The starting design is a nanobody modelled against nicotinate-nucleotide adenylyltransferase from Xanthomonas.

Target sequence: MPSLDFRFSGSPVPGPRSRTLHLIYGGTFDPIHNGHLAIARAARDAFAVPVRLMPAADPPHRQAPGADARQRCEMLALAIAGEAGLLLDRHELQRALAQPGVASYSIDTVRELRAELGPATSLALLIGADSLVGFNTWRDWRGLLDAVHLVVADRADSGWERALPAELAQALAGRWAASP

Starting nanobody: QVQLVESGGGLVQAGGSLRLSCAVSGRSVSAFNHGWFRQAPGKEREFVAGIGVFDDKTYVADSAKGRFTISRDNAKNSVYLQMDSLKPEDTALYYCAATNVYILGSEFKTSDYDYWGQGTQVTVSS

The two are predicted to dock like this:
Amino acid sequence: MPSLDFRFSGSPVPGPRSRTLHLIYGGTFDPIHNGHLAIARAARDAFAVPVRLMPAADPPHRQAPGADARQRCEMLALAIAGEAGLLLDRHELQRALAQPGVASYSIDTVRELRAELGPATSLALLIGADSLVGFNTWRDWRGLLDAVHLVVADRADSGWERALPAELAQALAGRWAASP
Amino acid sequence: QVQLVESGGGLVQAGGSLRLSCAVSGRSVSAFNHGWFRQAPGKEREFVAGIGVFDDKTYVADSAKGRFTISRDNAKNSVYLQMDSLKPEDTALYYCAATNVYILGSEFKTSDYDYWGQGTQVTVSS
């Protein structure tokens, strides 16, 4: 199992020392595998908070997962059953059921969660370092940086910092922290 | 901000009935798994009844089976607990709770619920 390190990118919203941390791990999870579980467990242990695995309802392209969203939810629930500190969060799946055919974006999820949780709760998005290199292609990614703390799971020797697009590297400059 | 406000508690004689209401604001009641919990003096908060999102399946704790019914009203954005054949042992502060967390089976832990009301007192006299 490769060792995992976490880098924390602070948002201008209040930090977690004054409130609880709501930690979201988004992904397709089709199916969930040991790599996903390893990241989730490491983050739960490193931050001492539950990790909320949040399955995506609509992937960005048609070559997306073969299982429908409800079946992915059930498989994920069974995979984490009985494991303390790992939770299945249905937010994006429930939104897709309520709004069929409407594309689902992380910026929408983060804004909805902020409205639901209120201003006092810290909100963080857990992503792998490989996902971060493409983060500037996400809908309203600059708004995401302003709305949520990023928690980056980093595998040793990944070299991800050298792979960041220039505009993303500039946007993250001065935002990094060793921990929340 | 999501808020849950319980109402309908009060004093009732044993054998009587009471209906609790939970008004949900800030989000559609259909978006959450909902539950009712209760806490008697000196005891821990315990599950009473729950209703799921995907299948509308209801779950009732053994102590309340056959007597309590949970329901959802999307038009009023509310969750209800109908309590019949009340016993003095049902005396407690009753809380409405909600979560986006998927709850597998019948393991209804307070730590799984994100949003809580202030509670409404139910007192059953003998």

Residues are numbered sequentially along each chain, not by an antibody scheme. The nanobody's CDR3 runs along the target's L87 to R90 stretch and reaches the helix carrying C73, E74, A77 and L78. CDR2 lies against target R90 and L97, while the N-terminus, CDR1 and the end of CDR3 gather around target E116. All structures and effects described here come from computation, not from laboratory measurement.

Each variant edits the nanobody and is compared with the current lead, initially the starting design.

## Variant 1: R27S

What happens when R27 in CDR1 becomes serine?

Result: Predicted binding is much weaker. R27 rests against target E116 and forms a salt bridge with it, whereas the variant has no reliable modelled position. Serine is short and uncharged, so losing that pairing is a plausible cause.

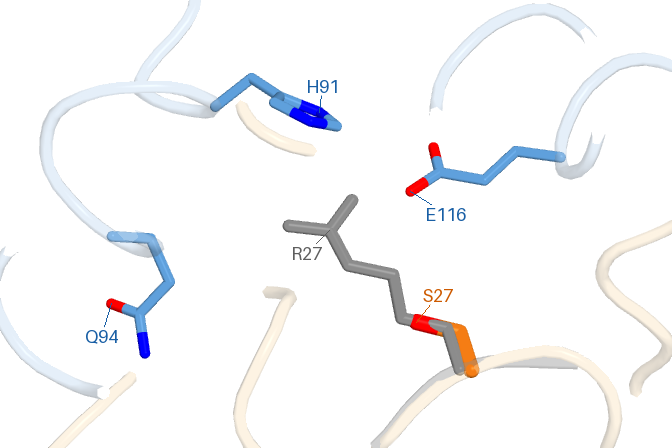
R27S is overlaid on the earlier pose near target H91, Q94 and E116, with the old side chain gray, the new one orange and target residues blue. Here and below, any dashes link polar atoms that lie close in one sampled model; only those that persist from model to model count as bonds in the text.

## Variant 2: A31L and V101E

How does leucine at 31 in CDR1 fare alongside glutamate at 101 in CDR3?

Result: The modelled interaction gets far weaker. In the lead, A31 only grazes target R90 and Q94, and V101 sits against target L87. The variant cannot be placed with confidence. A charge may suit that leucine poorly, but this pair does not separate the edits.

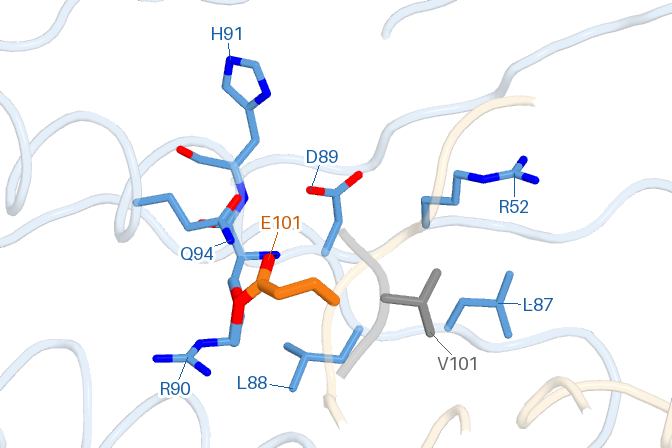
V101E is shown with target R52, L87, L88 and D89.

## Variant 3: L104F

What does phenylalanine do in place of L104 in CDR3?

Result: This variant is predicted to bind much worse. L104 makes a hydrophobic contact with target L78, and with phenylalanine the docking becomes uncertain. A rigid ring may fit this helix surface less well than leucine.

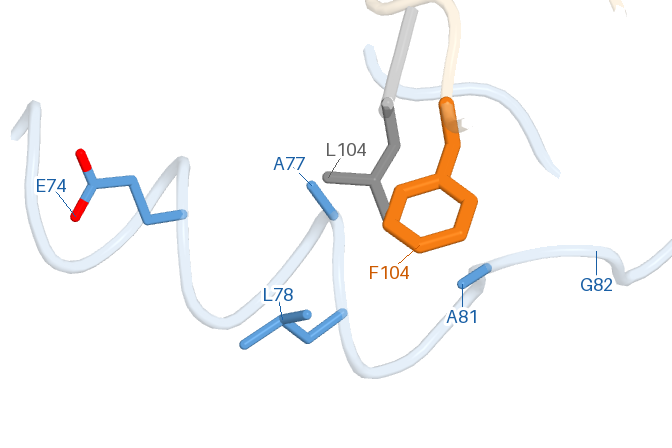
L104F appears beside target E74, A77, L78 and A81.

## Variant 4: S30D and L104I

What follows from aspartate at 30 in CDR1 together with isoleucine at 104?

Result: Predicted binding is weaker. Residue 30 skims target Q94 both before and after. I104 meets target A77 and A81 instead of L78, perhaps because isoleucine branches closer to the backbone. Either edit could be responsible for the decline.

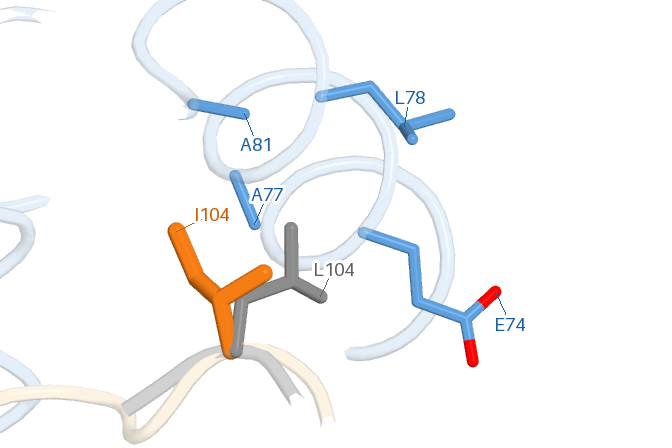
L104I is drawn with target E74, A77, L78 and A81.

## Variant 5: Y102W

How does the design respond to tryptophan at 102 in CDR3?

Result: The modelled interaction weakens sharply. Y102 nestles among target C73, A77, L88 and R90, hydrogen bonds to E74, and pairs its backbone with that of L88. No dependable arrangement emerges for tryptophan, whose double ring may be too large for the space.

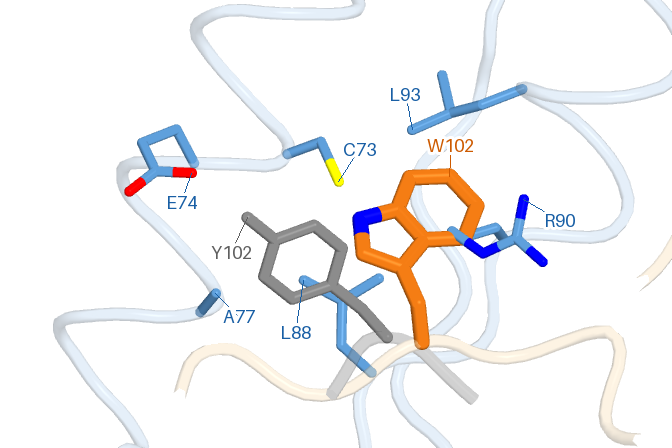
Y102W is laid over the earlier pose among target C73, E74, A77, L88 and R90.

## Variant 6: F54V and N100S

What if F54 in CDR2 becomes valine and N100 in CDR3 becomes serine?

Result: Predicted binding is far weaker, and the complex is not reliably modelled. F54 lies against target R90 and L97, while N100 hydrogen bonds to H91 and, through its backbone, to R90. Both replacements are smaller and could give up contact, but their effects cannot be told apart.

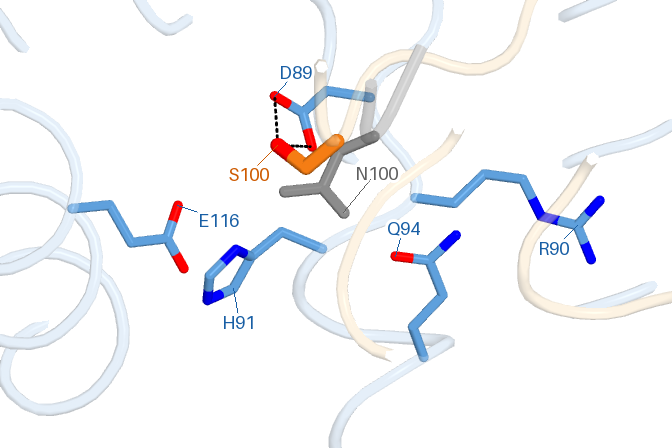
N100S is shown near target D89, R90 and H91.

## Variant 7: D112W

What is the effect of replacing D112 in CDR3 with tryptophan?

Result: The nanobody is predicted to bind far worse. D112 has only a glancing contact with target L87, yet the edit leaves the binding position unresolved. That contact does not explain the loss; a change in loop shape is one possibility.

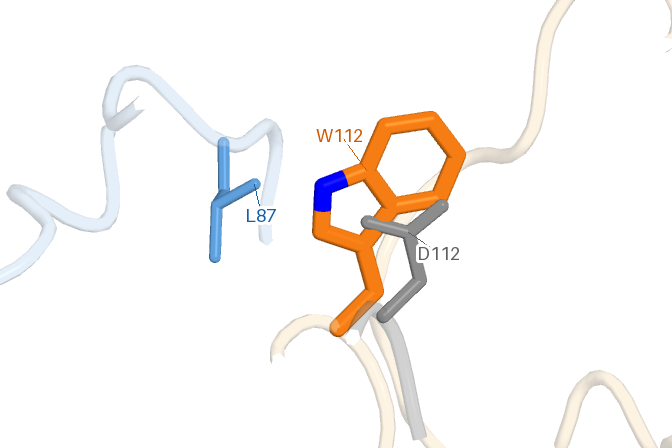
D112W appears next to target L87.

## Variant 8: A31L

What does leucine at 31 do by itself?

Result: Again the modelled interaction is much weaker, with no trustworthy placement. Alanine's faint contacts with target R90 and Q94 offer little explanation. Since A31L suffices for a large drop, variant 2 gives no separate verdict on V101E.

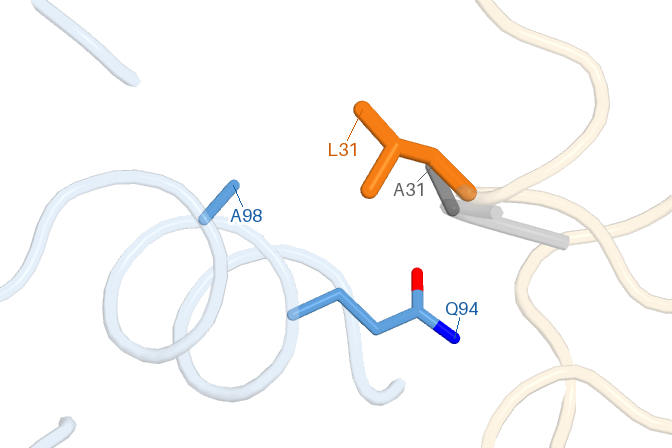
A31L is drawn with target Q94 and A98.

## Variant 9: Y102I

How does isoleucine compare with tyrosine at 102?

Result: Predicted binding weakens greatly, and the docking is uncertain. Isoleucine is hydrophobic but lacks the flat ring that sits among target C73, A77, L88 and R90. Together with Y102W, this suggests that shape matters here as well as hydrophobicity.

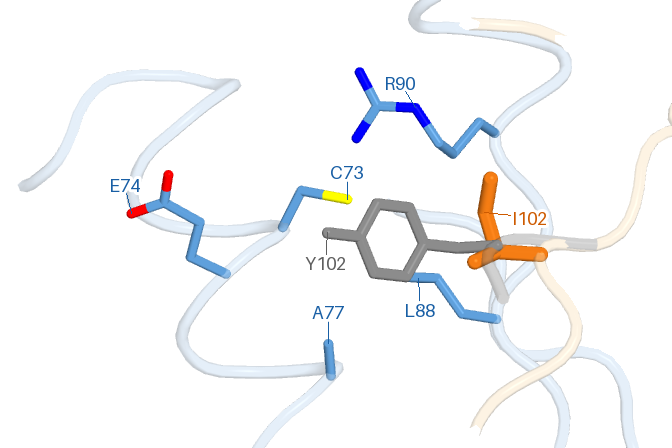
Y102I is shown among target C73, E74, A77, L88 and R90.

## Variant 10: N100Q

What happens when N100 is lengthened to glutamine?

Result: This variant is predicted to bind much worse and has no well-defined position on the target. Glutamine keeps the amide but extends it by one carbon, which may upset the geometry of the hydrogen bonds to target R90 and H91.

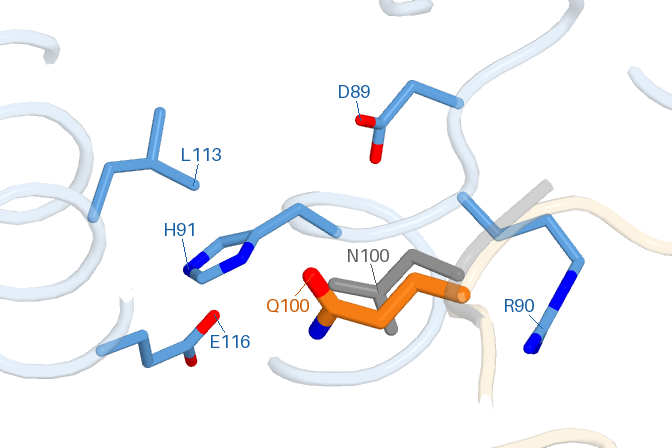
N100Q is overlaid on the earlier pose near target D89, R90 and H91.

## Variant 11: A31S

What about serine at 31?

Result: The modelled interaction gets far weaker. Serine adds only a hydroxyl to a residue that hardly reaches target R90 and Q94, yet the complex can no longer be placed reliably. The contacts do not account for this sensitivity.

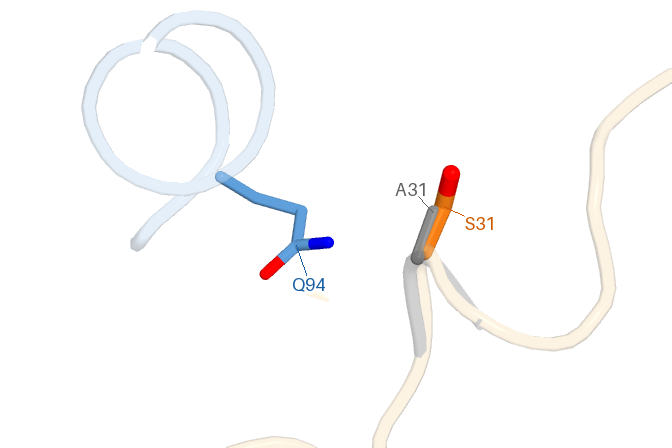
A31S is laid over the earlier pose beside target Q94.

## Variant 12: Y102W and D114Y

How does tryptophan at 102 fare with tyrosine at 114, also in CDR3?

Result: Predicted binding is much weaker, with no convincing docking. Tyrosine cannot reproduce the salt bridge from D114 to target R52. However, Y102W alone already causes a large loss, so the value of that bridge remains unknown.

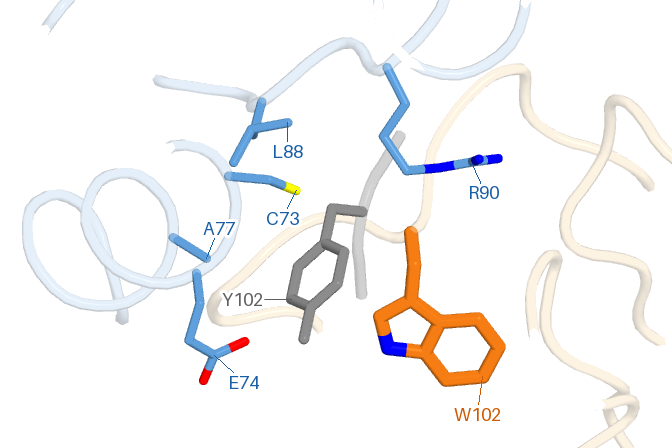
Y102W is overlaid on the earlier pose with target C73, E74, A77, L88 and R90.

## Variant 13: N33D

What changes when N33 in CDR1 becomes aspartate?

Result: The modelled interaction gets stronger. N33 only brushes target R90, while the similarly sized but negative D33 forms a salt bridge with it. Nanobody T99 also gains a backbone hydrogen bond to R90, and either contact may contribute. This variant becomes the current lead.

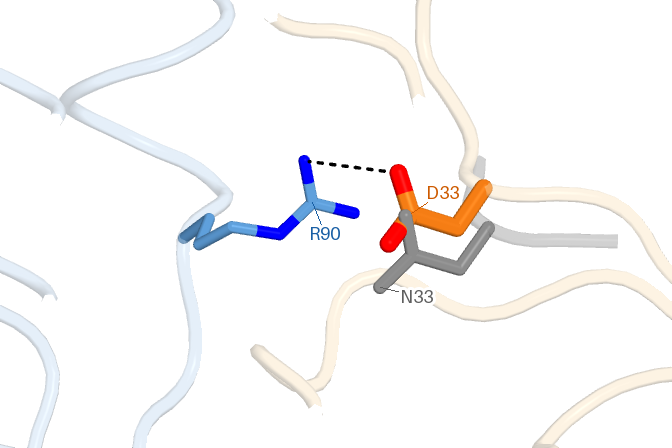
N33D is shown with target R90.

## Variant 14: L104Y

What does tyrosine do at 104?

Result: It is predicted to bind worse than the current lead. L104 now lies against target A77 and L78, whereas Y104 meets L78 and A81. Nanobody F54 gains contact with target Q94, but T99 loses its bond to R90. As with phenylalanine, a ring seems to suit this spot less well than leucine.

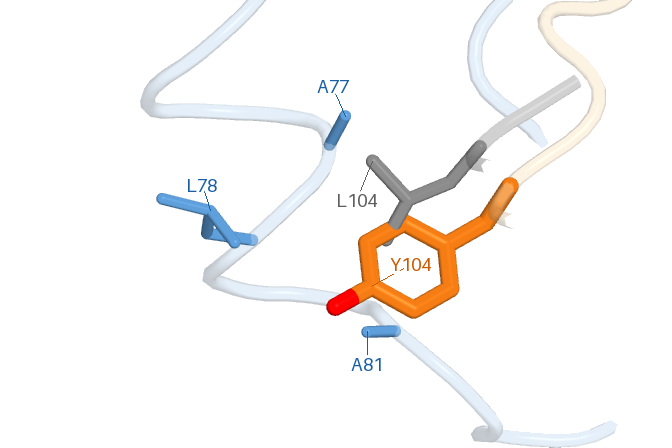
L104Y appears beside target A77, L78 and A81.

## Variant 15: Y102F

What happens when Y102 loses its hydroxyl to become phenylalanine?

Result: Predicted binding is stronger. Both rings contact target C73, E74, A77, L88 and R90 and keep the backbone bond to L88, so the contacts alone do not explain the gain. The tyrosine's hydrogen bond to E74 is already absent in the lead, and an unpaired hydroxyl may be costly to bury. The current lead now carries N33D and Y102F.

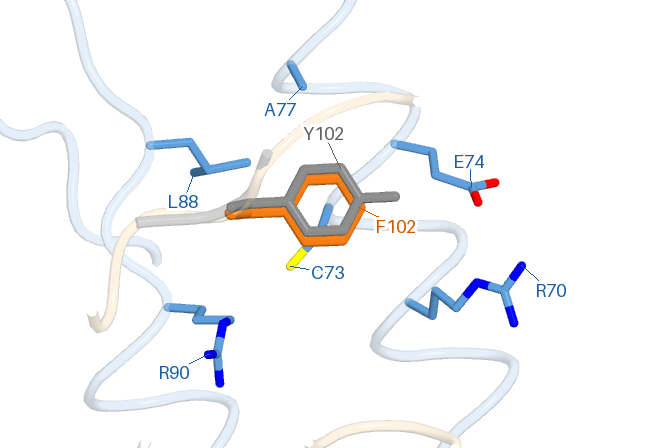
Y102F is drawn among target C73, E74, A77, L88 and R90.

## Variant 16: D33P and F102Y

What comes of proline at 33 combined with a return to tyrosine at 102?

Result: The modelled interaction becomes far weaker, and its geometry is uncertain. Proline removes the salt bridge to target R90 and constrains the backbone. Earlier leads accommodate tyrosine at 102, so proline is the likelier main cause, although it is not tested alone.

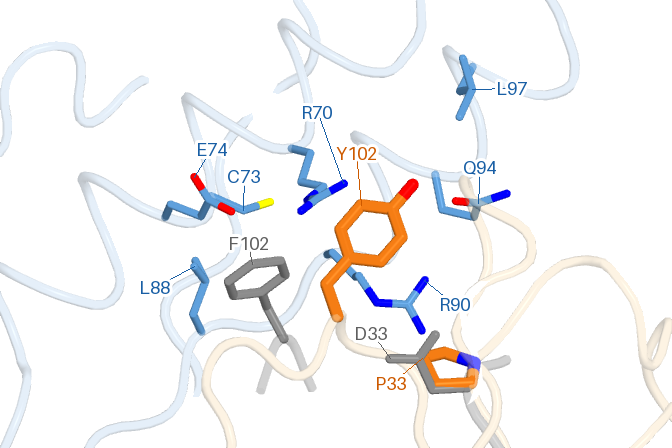
F102Y and D33P are overlaid on the earlier pose with target C73, E74, L88, R90 and Q94.

## Variant 17: A31Y and F54W

How do tyrosine at 31 and tryptophan at 54 fare together?

Result: The pair is predicted to bind better. Y31 rests on target Q94, which alanine hardly reaches. W54 keeps the contacts F54 has in this lead, with target A69, R70, C73, R90 and L97, and adds L93 and Q94. Its larger ring offers more surface and an NH donor, and it hydrogen bonds to Q94.

Elsewhere, nanobody N100 settles against target R90 but loses its hydrogen bond to H91, V53 leaves Q94, and T99 loses its bond to R90. Neither edit can be credited alone, and both are carried into the current lead.

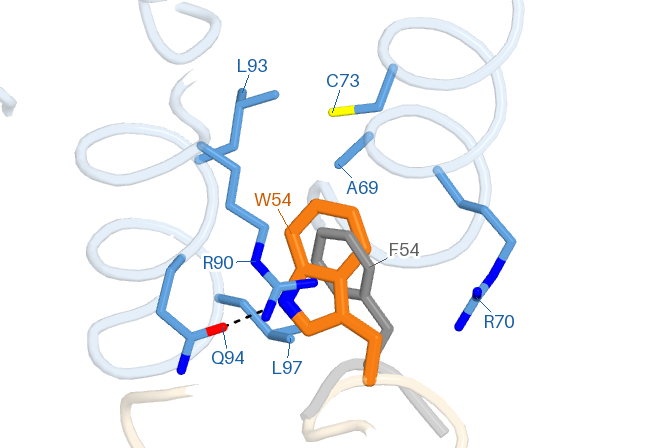
F54W is shown with target A69, R70, C73, R90, L93, Q94 and L97.

## Variant 18: D33A

What if D33 is trimmed to alanine?

Result: Predicted binding is essentially unchanged. The salt bridge to target R90 gives way to a marginal contact. Nanobody S30 loses its backbone bond to target Q94, and N100 no longer lies against R90 and H91. Meanwhile V53 meets R90, and T99 and N100 gain backbone hydrogen bonds to it. These may compensate, suggesting that the bridge is dispensable in this setting. The current lead keeps D33.

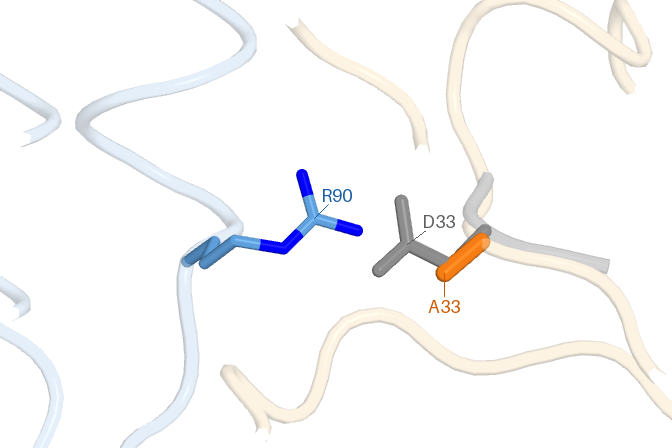
D33A appears beside target R90.

## What this target wants

The best design comes from variant 17 and carries A31Y, N33D, F54W and Y102F. It has a confidently modelled interface and is predicted to bind far better than the start.

Final nanobody: QVQLVESGGGLVQAGGSLRLSCAVSGRSVSYFDHGWFRQAPGKEREFVAGIGVWDDKTYVADSAKGRFTISRDNAKNSVYLQMDSLKPEDTALYYCAATNVFILGSEFKTSDYDYWGQGTQVTVSS

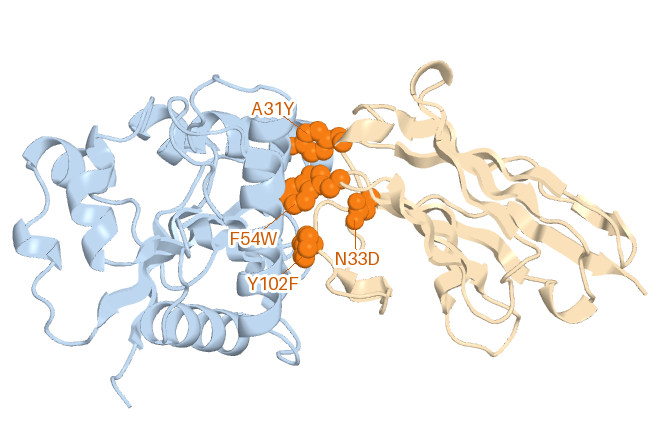
The final complex is shown with the target pale blue, the nanobody pale orange and the side chains that differ from the start as orange spheres.

The predictions favor a single aromatic ring at nanobody position 102, preferably phenylalanine, among target C73, E74, A77 and L88. They favor leucine at 104 against the same helix, and asparagine at 100 beside target R90 and H91. Tryptophan at 54 and tyrosine at 31 are favored as a pair around target Q94. At 33, aspartate pairs with target R90, though alanine does about as well in the final setting.

Arginine is favored at 27, where it ends up bridging to target E112 and E116. Nanobody Q1, V2 and Y115 support that end of the interface, while V101 covers target L87, and D55 and D114 pair with target R70 and R52. None of these supporting contacts is tested in isolation.

The predictions argue against serine at 27, leucine or serine at 31, glutamine at 100, tryptophan or isoleucine at 102, phenylalanine or tyrosine at 104, tryptophan at 112, and probably proline at 33. Even positions with little target contact can be sensitive to an edit.